Student: The target is large ribosomal subunit protein uL22 from Lawsonia intracellularis.

Target sequence: MESKACAKFIRVSPRKARLIASNVKGKTVELAMNILKFTPNKSAGIILGVMRSALANAEHNAKLDVDTLIVKEVIVNEGPTWKRFMPRAQGRATHIRKRSSHISVVLSEGQE

Starting antibody Fv: VH: QVQLQESGPGLVKPSQTLSLTCSFSGFSLSTSRDIVGWIRQPSGKGLEWLAHINWRDRKYYNPSLKSRLTISKDTSKNQVSLKITSVTAADTAVYFCARGSSVRRYFDSWGQGTLVTVSS VL: DIQMTQSTSSLSASVGDRVTITCRASQSIVFFLNWYQQKPGKAVKLLIYWADRLQSGVPSRFSGSGSGTDYTLTISSLQQEDFATYFCQQHFERRYTFGQGTKLEIK

Folding the sequences together gives this model.
């Protein structure tokens, strides 16, 4: 009774993505997408894309009532962390961390 | 393979009820995730959505016309019907039925349309 | 109620031209916008759904773009068969509103 989509190895921090996720959980898919569209950051745009994919996947479930879909879950798991080095003055380099996330959206039937 | 055909009275007198029937083939509204909707077009004007019905019998109406509209389906006959009460000359139009997607909410297969004229 | 405005009611162009047709929503519809083509004597044809997805069987010279309130349909190299009326249609909240149409005519 669910429709899902996932995007893996996304170069956004899990903390930022989870903050956005909390704003849309439990809302209708249309309201959630509108919230994400007017949230000006990278995580919101990526979650919107995953949510659009989850909505498209709903067509393949003949028992799912798509007219009542809500955002059941937006799951953000930590992905690999990459170390990059950044050139600095006087020939020294500094290692910086590049975090990644796995983002899943689960849509389910809501109340009528 | 998908085909839709509108059937209507052609001419209706003011204040009467206009009844339209959409007969379709190539899909079923009882076992598919499709919708069937009604759209009209007055001569030389744009398209106006009237109503649609889904496979679970959920009904959606244009709010400006809702009090006058009734949509229903007969899945055993592959038919969707629309009634418009208290018609006036403003209801003169070509009436289309169309199949669409519940998910993507488009109308991808349209009938040819049937002209209904409201005149004394 | 969400109003859809196509600011240009008629547009003249020549075969081979790049043509853009615009559509604006009175409030955000995210990307819930479709484009249709209507020719006299022919069934209405879906071209683009969800703002930028090309319907199967539609030539690749058609493309859609936009999000939020502002949307465009582009024909990259106009062909003789493309002279028609084009409608945008929103479907946010399972209510459907069409733009008034843009008629594309031979110059």
């Amino acid at each position: 009774m669910e429709s899902k989509a996932c995007a893996k190895f996304i170069r956004v921090s899990p903390r930022k993505a989870r903050l956005i996720a909390s704003n849309v959980k439990g809302k209708t898919v249309e309201l959630a997408m509108n919230i994400l569209k007017f949230t000006p950051n990278k995580s919101a745009g990526i979650i919107l894309g995953v949510m659009r994919s989850a909505l498209a996947n709903a067509e393949h479930n003949a028992k799912l009532d798509v007219d009542t879909l809500i955002v059941k879950e937006v799951i953000v798991n930590e992905g690999p962390t990459w170390k990059r080095f950044m050139p600095r003055a006087q020939g020294r380099a500094t290692h910086i961390r590049k975090r990644s996330s796995h983002i899943s959206v689960v849509l389910s039937e809501g109340q009528e | 393979q998908v085909q839709l055909q509108e059937s209507g009275p052609g001419l209706v007198k003011p204040s009467q009820t206009l009844s339209l029937t959409c007969s379709f083939s190539g899909f079923s509204l009882s076992t598919s995730r499709d919708i069937v909707g009604w759209i009209r077009q007055p001569s030389g004007k744009g398209l106006e959505w009237l109503a649609h019905i889904n496979w679970r019998d959920r009904k959606y109406y244009n709010p400006s016309l809702k009090s006058r509209l009734t949509i229903s389906k007969d899945t055993s006959k592959n038919q969707v019907s629309l009634k418009i009460t208290s018609v006036t000359a403003a209801d003169t139009a070509v009436y289309f039925c169309a199949r669409g997607s519940s998910v993507r909410r488009y109308f991808d297969s349209w009938g040819q349309g049937t002209l209904v004229t409201v005149s004394s | 109620d969400i109003q859809m405005t196509q600011s240009t009611s008629s547009l003249s162009a020549s075969v081979g031209d790049r043509v853009t047709i615009t559509c604006r929503a009175s409030q955000s519809i995210v990307f819930f916008l479709n484009w249709y083509q209507q020719k006299p004597g022919k069934a209405v044809k879906l071209l683009i759904y969800w703002a930028d997805r090309l319907q199967s069987g539609v030539p690749s010279r058609f493309s859609g773009s936009g999000s939020g309130t502002d949307y465009t349909l582009t024909i990259s190299s106009l062909q003789q068969e493309d002279f028609a009326t084009y409608f945008c249609q929103q479907h946010f909240e399972r209510r459907y509103t069409f733009g008034q149409g843009t008629k594309l005519e031979i110059k």

Tutor: All structures here are predicted, and the binding outcomes are computed from them rather than measured.

Student: Numbering each chain sequentially, what do heavy N54R and R56K do in the first round?

Tutor: The predicted effect is strongly negative, so the starting design remains the parent, the one we build on. Heavy Asn54 had a hydrogen bond to target Asp67, while heavy Arg56 had salt bridges to target Asp65 and Glu109. The variant cannot be placed reliably, and this round cannot separate the two substitutions.

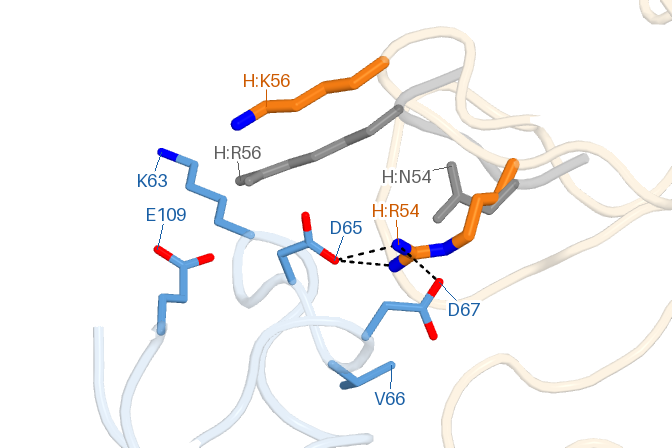
Heavy N54R and R56K near target Asp65, Asp67 and Glu109, with old side chains gray, new ones orange and target residues blue. Here and below, any dashes link polar atoms that lie close in one sampled model; only those that persist from model to model count as bonds in the text.

Student: What about heavy R104Q with light F92G?

Tutor: That is a large predicted loss. Glutamine cannot keep the salt bridge from heavy Arg104 to target Glu59, and glycine removes a ring that grazes target Glu30 and Asn34. Without a dependable model of the complex, either could be responsible.

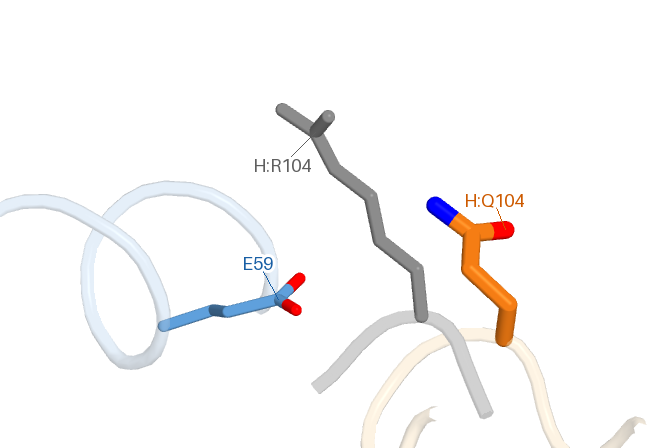
Heavy R104Q beside target Glu59.

Student: How does light R94Y fare?

Tutor: The modelled interaction gets stronger, and this becomes the parent. In CDR-L3, tyrosine gives up arginine's salt bridge to target Glu30 but still lies against target Asp67 and hydrogen-bonds to its backbone. Perhaps the bridge is dispensable because heavy Arg105 also pairs with that glutamate. Meanwhile, light Val30 takes over from light Ser28 against target Phe38.

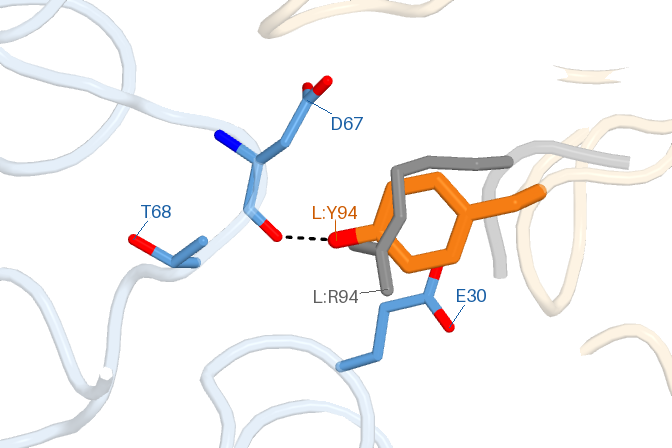
Light R94Y with target Glu30, Asp67 and Thr68.

Student: And heavy R33Y together with light F31E?

Tutor: The pair is computed to be very unfavorable and is dropped. In the parent, heavy Arg33 contacts target Glu59, and light Phe31 rests against target Met33, Lys37, Leu48 and Arg52. A carboxylate probably suits that largely nonpolar packing poorly, but no trustworthy arrangement emerges, and neither change is isolated.

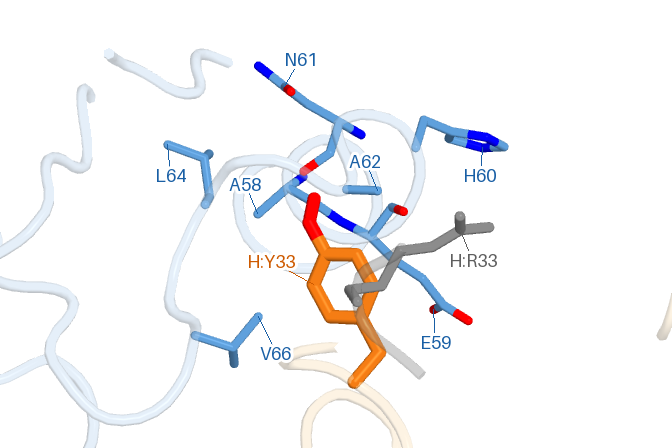
Heavy R33Y near target Glu59, Asn61, Ala62 and Leu64.

Student: What happens with heavy R56K alone?

Tutor: It gives a predicted gain and is carried forward. This CDR-H2 lysine stays against target Asp65 but loses arginine's salt bridges to that residue and target Glu109. Heavy Arg58 gains a bridge to target Glu112, which may compensate, though the contacts do not clearly explain the improvement.

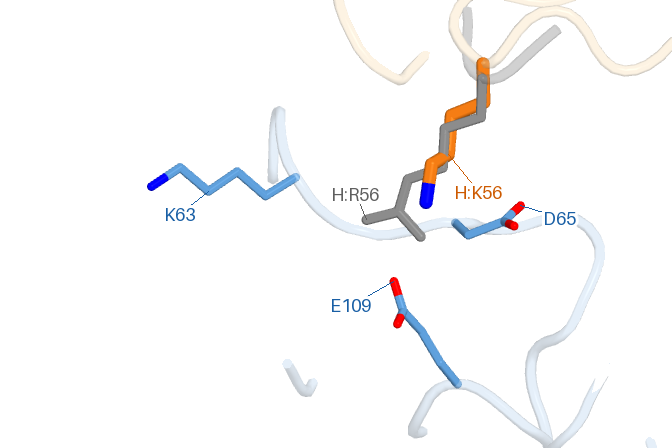
Heavy R56K with target Lys63, Asp65 and Glu109.

Student: Suppose light Y94G comes with light R95T?

Tutor: The modelled interaction gets much weaker, so the parent stays. Glycine removes the ring lying against target Asp67 and may loosen the loop. Light Arg95 has no persistent target contact but could support the loop's shape. Both ideas are inferences, since the variant's placement is uncertain.

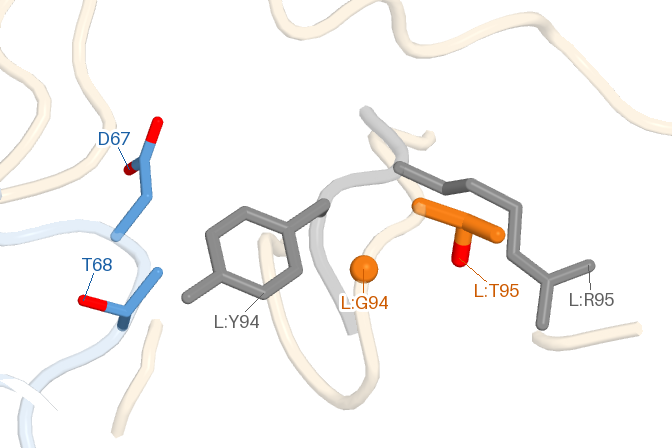
Light Y94G and R95T near target Asp67 and Thr68.

Student: What does light S28I do?

Tutor: Its predicted effect is negative, and serine is retained. Isoleucine in CDR-L1 makes fuller contact with target Phe38, but light Phe31 loses its packing against target Lys37 and Leu48, amid other shifts. A local hydrophobic contact seems to come at a neighbor's expense.

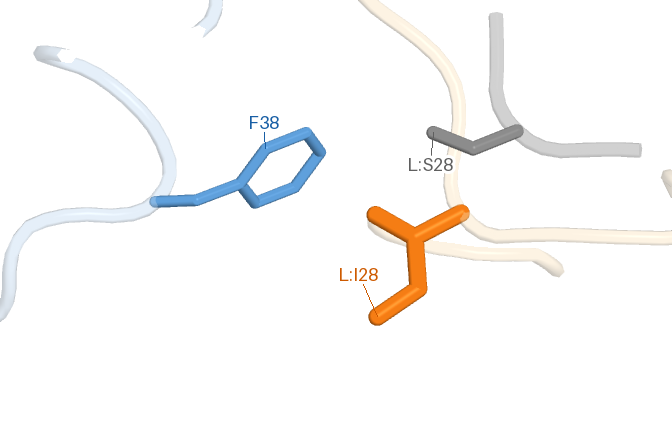
Light S28I beside target Phe38.

Student: How about light D52V plus light E93L?

Tutor: A large predicted loss follows, and neither is kept. Light Asp52 only brushes target Arg52, while light Glu93 hydrogen-bonds through its backbone to target Glu30. Leucine could in principle keep that bond, and with no reliable structure for the variant, the cause is unclear.

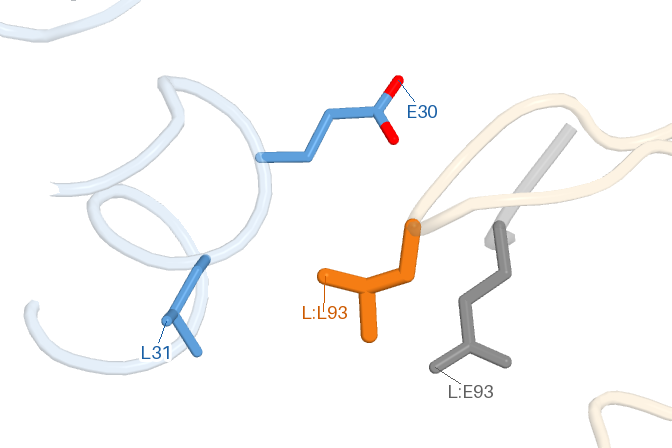
Light E93L with target Glu30 and Leu31.

Student: And heavy Y60R?

Tutor: It is computed to be highly unfavorable, leaving the parent unchanged. Heavy Tyr60 in CDR-H2 hydrogen-bonds to target Asp67. Arginine looks like a natural partner for aspartate, yet no convincing complex is predicted. The site may depend on how tyrosine's rigid ring positions its hydroxyl.

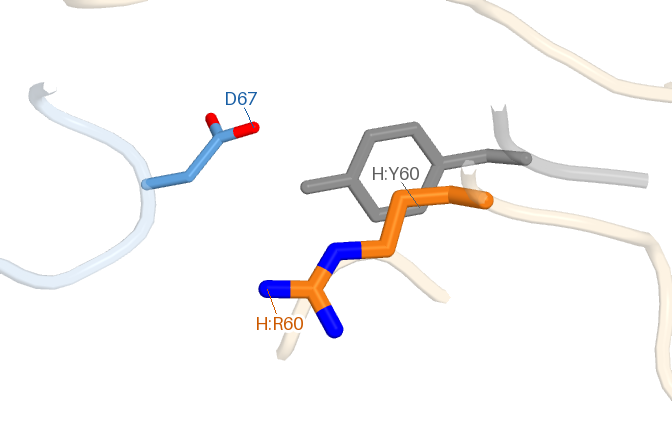
Heavy Y60R beside target Asp67.

Student: What comes of light F32Y with light Y94H?

Tutor: The predicted effect is sharply negative, so both are discarded. Light His94 keeps tyrosine's contacts with target Asp67. Light Tyr32 still meets target Glu30 but loses target Met33, and light Trp50 loses target Leu55. Poorer hydrophobic packing is a plausible cause, although neither substitution can be blamed alone.

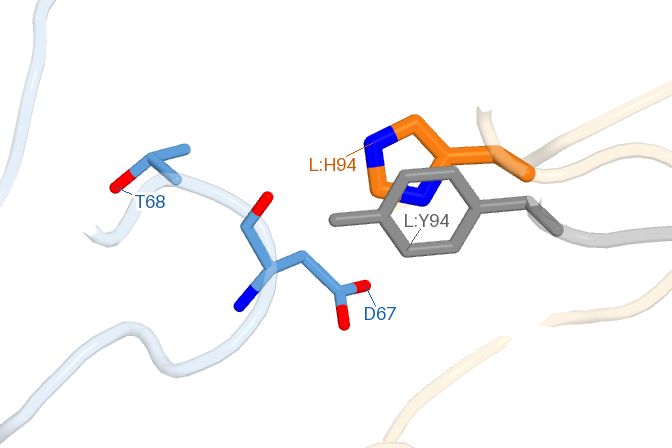
Light Y94H with target Asp67 and Thr68.

Student: What about heavy R104Y and light I53 in place of arginine, that is, R53I?

Tutor: Together they are computed to be favorable and give the new parent. In CDR-H3, heavy Tyr104 trades a salt bridge with target Glu59 for packing against it. In CDR-L2, light Ile53 hardly reaches target Arg52, but it removes a positive charge from beside it, probably easing repulsion. This round cannot divide the credit.

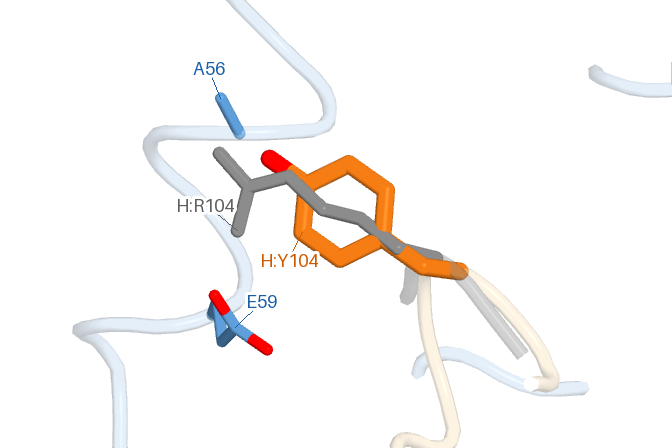
Heavy R104Y near target Ala56 and Glu59.

Student: What if heavy D34T accompanies the reversal, light I53R?

Tutor: The modelled interaction gets weaker, and the parent stands. Heavy position 34 makes no lasting target contact with either side chain, while light Arg53 again sits near target Arg52. That fits the repulsion idea, though an indirect effect of the threonine remains possible.

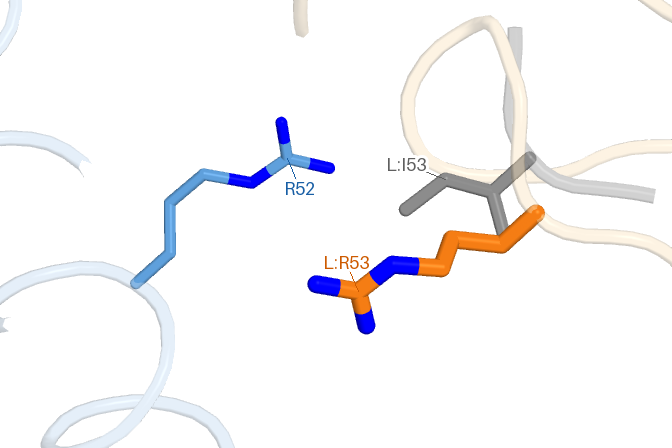
Light I53R beside target Arg52.

Student: How does light L33F turn out?

Tutor: It is a predicted loss, so leucine stays. Neither side chain steadily touches the target. The bulkier ring may reshape CDR-L1 from behind, since light Val30 loses target Phe38, but heavy-chain contacts shift too and the explanation is tentative.

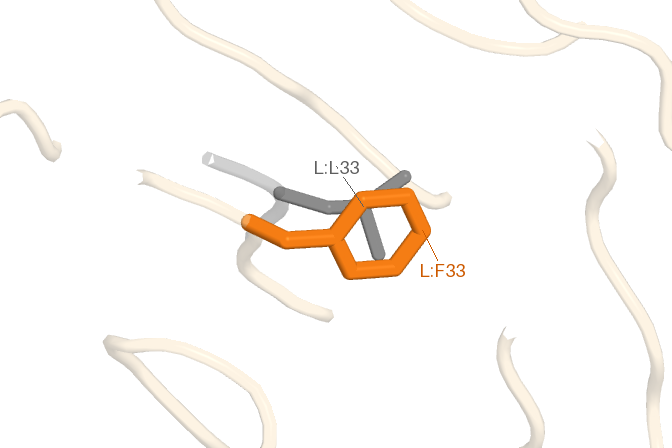
Light L33F, with no target residue close enough to be drawn.

Student: And heavy N54R by itself?

Tutor: The predicted effect is negative, and it is not adopted. Arginine replaces the hydrogen bond to target Asp67 with salt bridges to target Asp65 and Asp67, but heavy Lys56 loses its packing against target Asp65. Another long, positive side chain may crowd a loop already holding heavy Lys56 and Arg58, which also fits the first round.

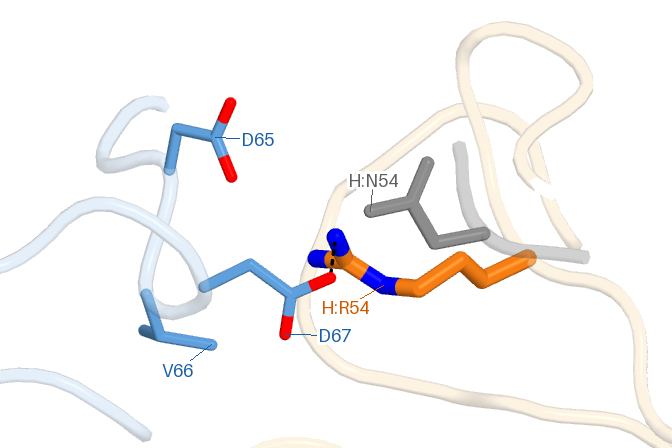
Heavy N54R with target Asp65, Val66 and Asp67.

Student: What does light V30L change?

Tutor: The modelled interaction becomes much weaker, so valine remains. Leucine meets the same target residues, Asn34, Lys37 and Phe38, but light Phe32 loses target Met33. That contact also disappears in the round with light F32Y, suggesting it matters, though it may not explain so large a drop.

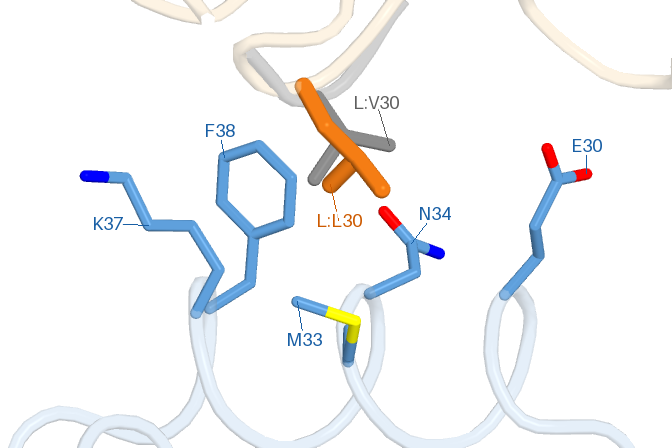
Light V30L among target Met33, Asn34, Lys37 and Phe38.

Student: And heavy V103I?

Tutor: The predicted effect is about neutral, and the parent is kept. Isoleucine in CDR-H3 preserves valine's packing against target Leu55, Glu59 and Val66 and adds target Ala58, while heavy Ser101 loses its hydrogen bond to target Glu59. These changes may offset each other.

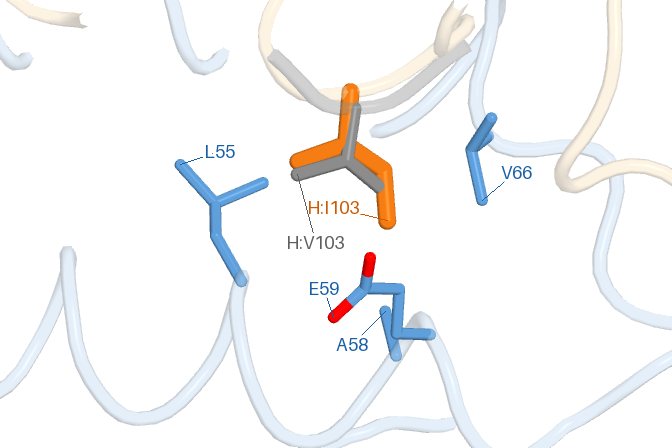
Heavy V103I among target Leu55, Ala58, Glu59 and Val66.

Student: Which design is best overall?

Tutor: The one carrying heavy R56K and R104Y with light R53I and R94Y. It is a large predicted gain over the start, with moderate confidence in the modelled interface.

Its sequence: VH: QVQLQESGPGLVKPSQTLSLTCSFSGFSLSTSRDIVGWIRQPSGKGLEWLAHINWKDRKYYNPSLKSRLTISKDTSKNQVSLKITSVTAADTAVYFCARGSSVYRYFDSWGQGTLVTVSS VL: DIQMTQSTSSLSASVGDRVTITCRASQSIVFFLNWYQQKPGKAVKLLIYWADILQSGVPSRFSGSGSGTDYTLTISSLQQEDFATYFCQQHFEYRYTFGQGTKLEIK

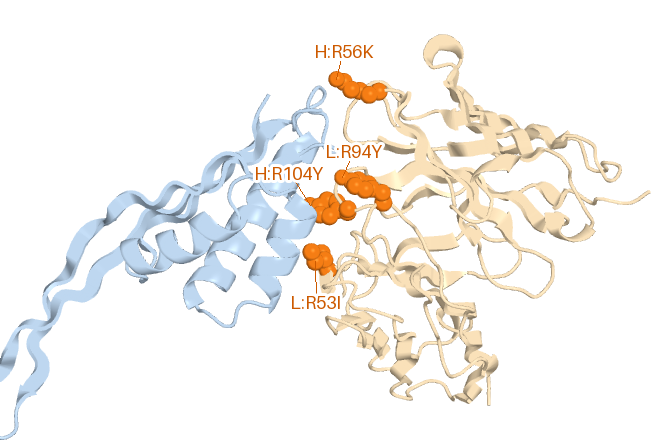
The whole final complex, with the target pale blue, the binder pale orange and side chains that differ from the start as orange spheres.

Student: So what does this target want from a binder?

Tutor: The predictions favor closely fitted nonpolar side chains along its helices. Light Val30, Phe31 and Phe32 cover the patch around target Met33, Lys37 and Phe38. Light Trp50 and a branched residue, valine or isoleucine, at heavy 103 meet target Leu55, while heavy Tyr104 lies against target Glu59.

At the target's acidic loop, they favor neutral hydrogen-bonding partners for Asp67, namely heavy Asn54, heavy Tyr60 and light Tyr94. Positive charge fits at heavy Lys56 and Arg58 beside target Asp65, and at heavy Arg105 beside target Glu30.

They disfavor arginine at heavy 54, heavy 60 or light 94, extra bulk at light 28, 30 or 33, and probably positive charge beside target Arg52. Here, preserving the neighbors' fit appears to count for more than adding a salt bridge.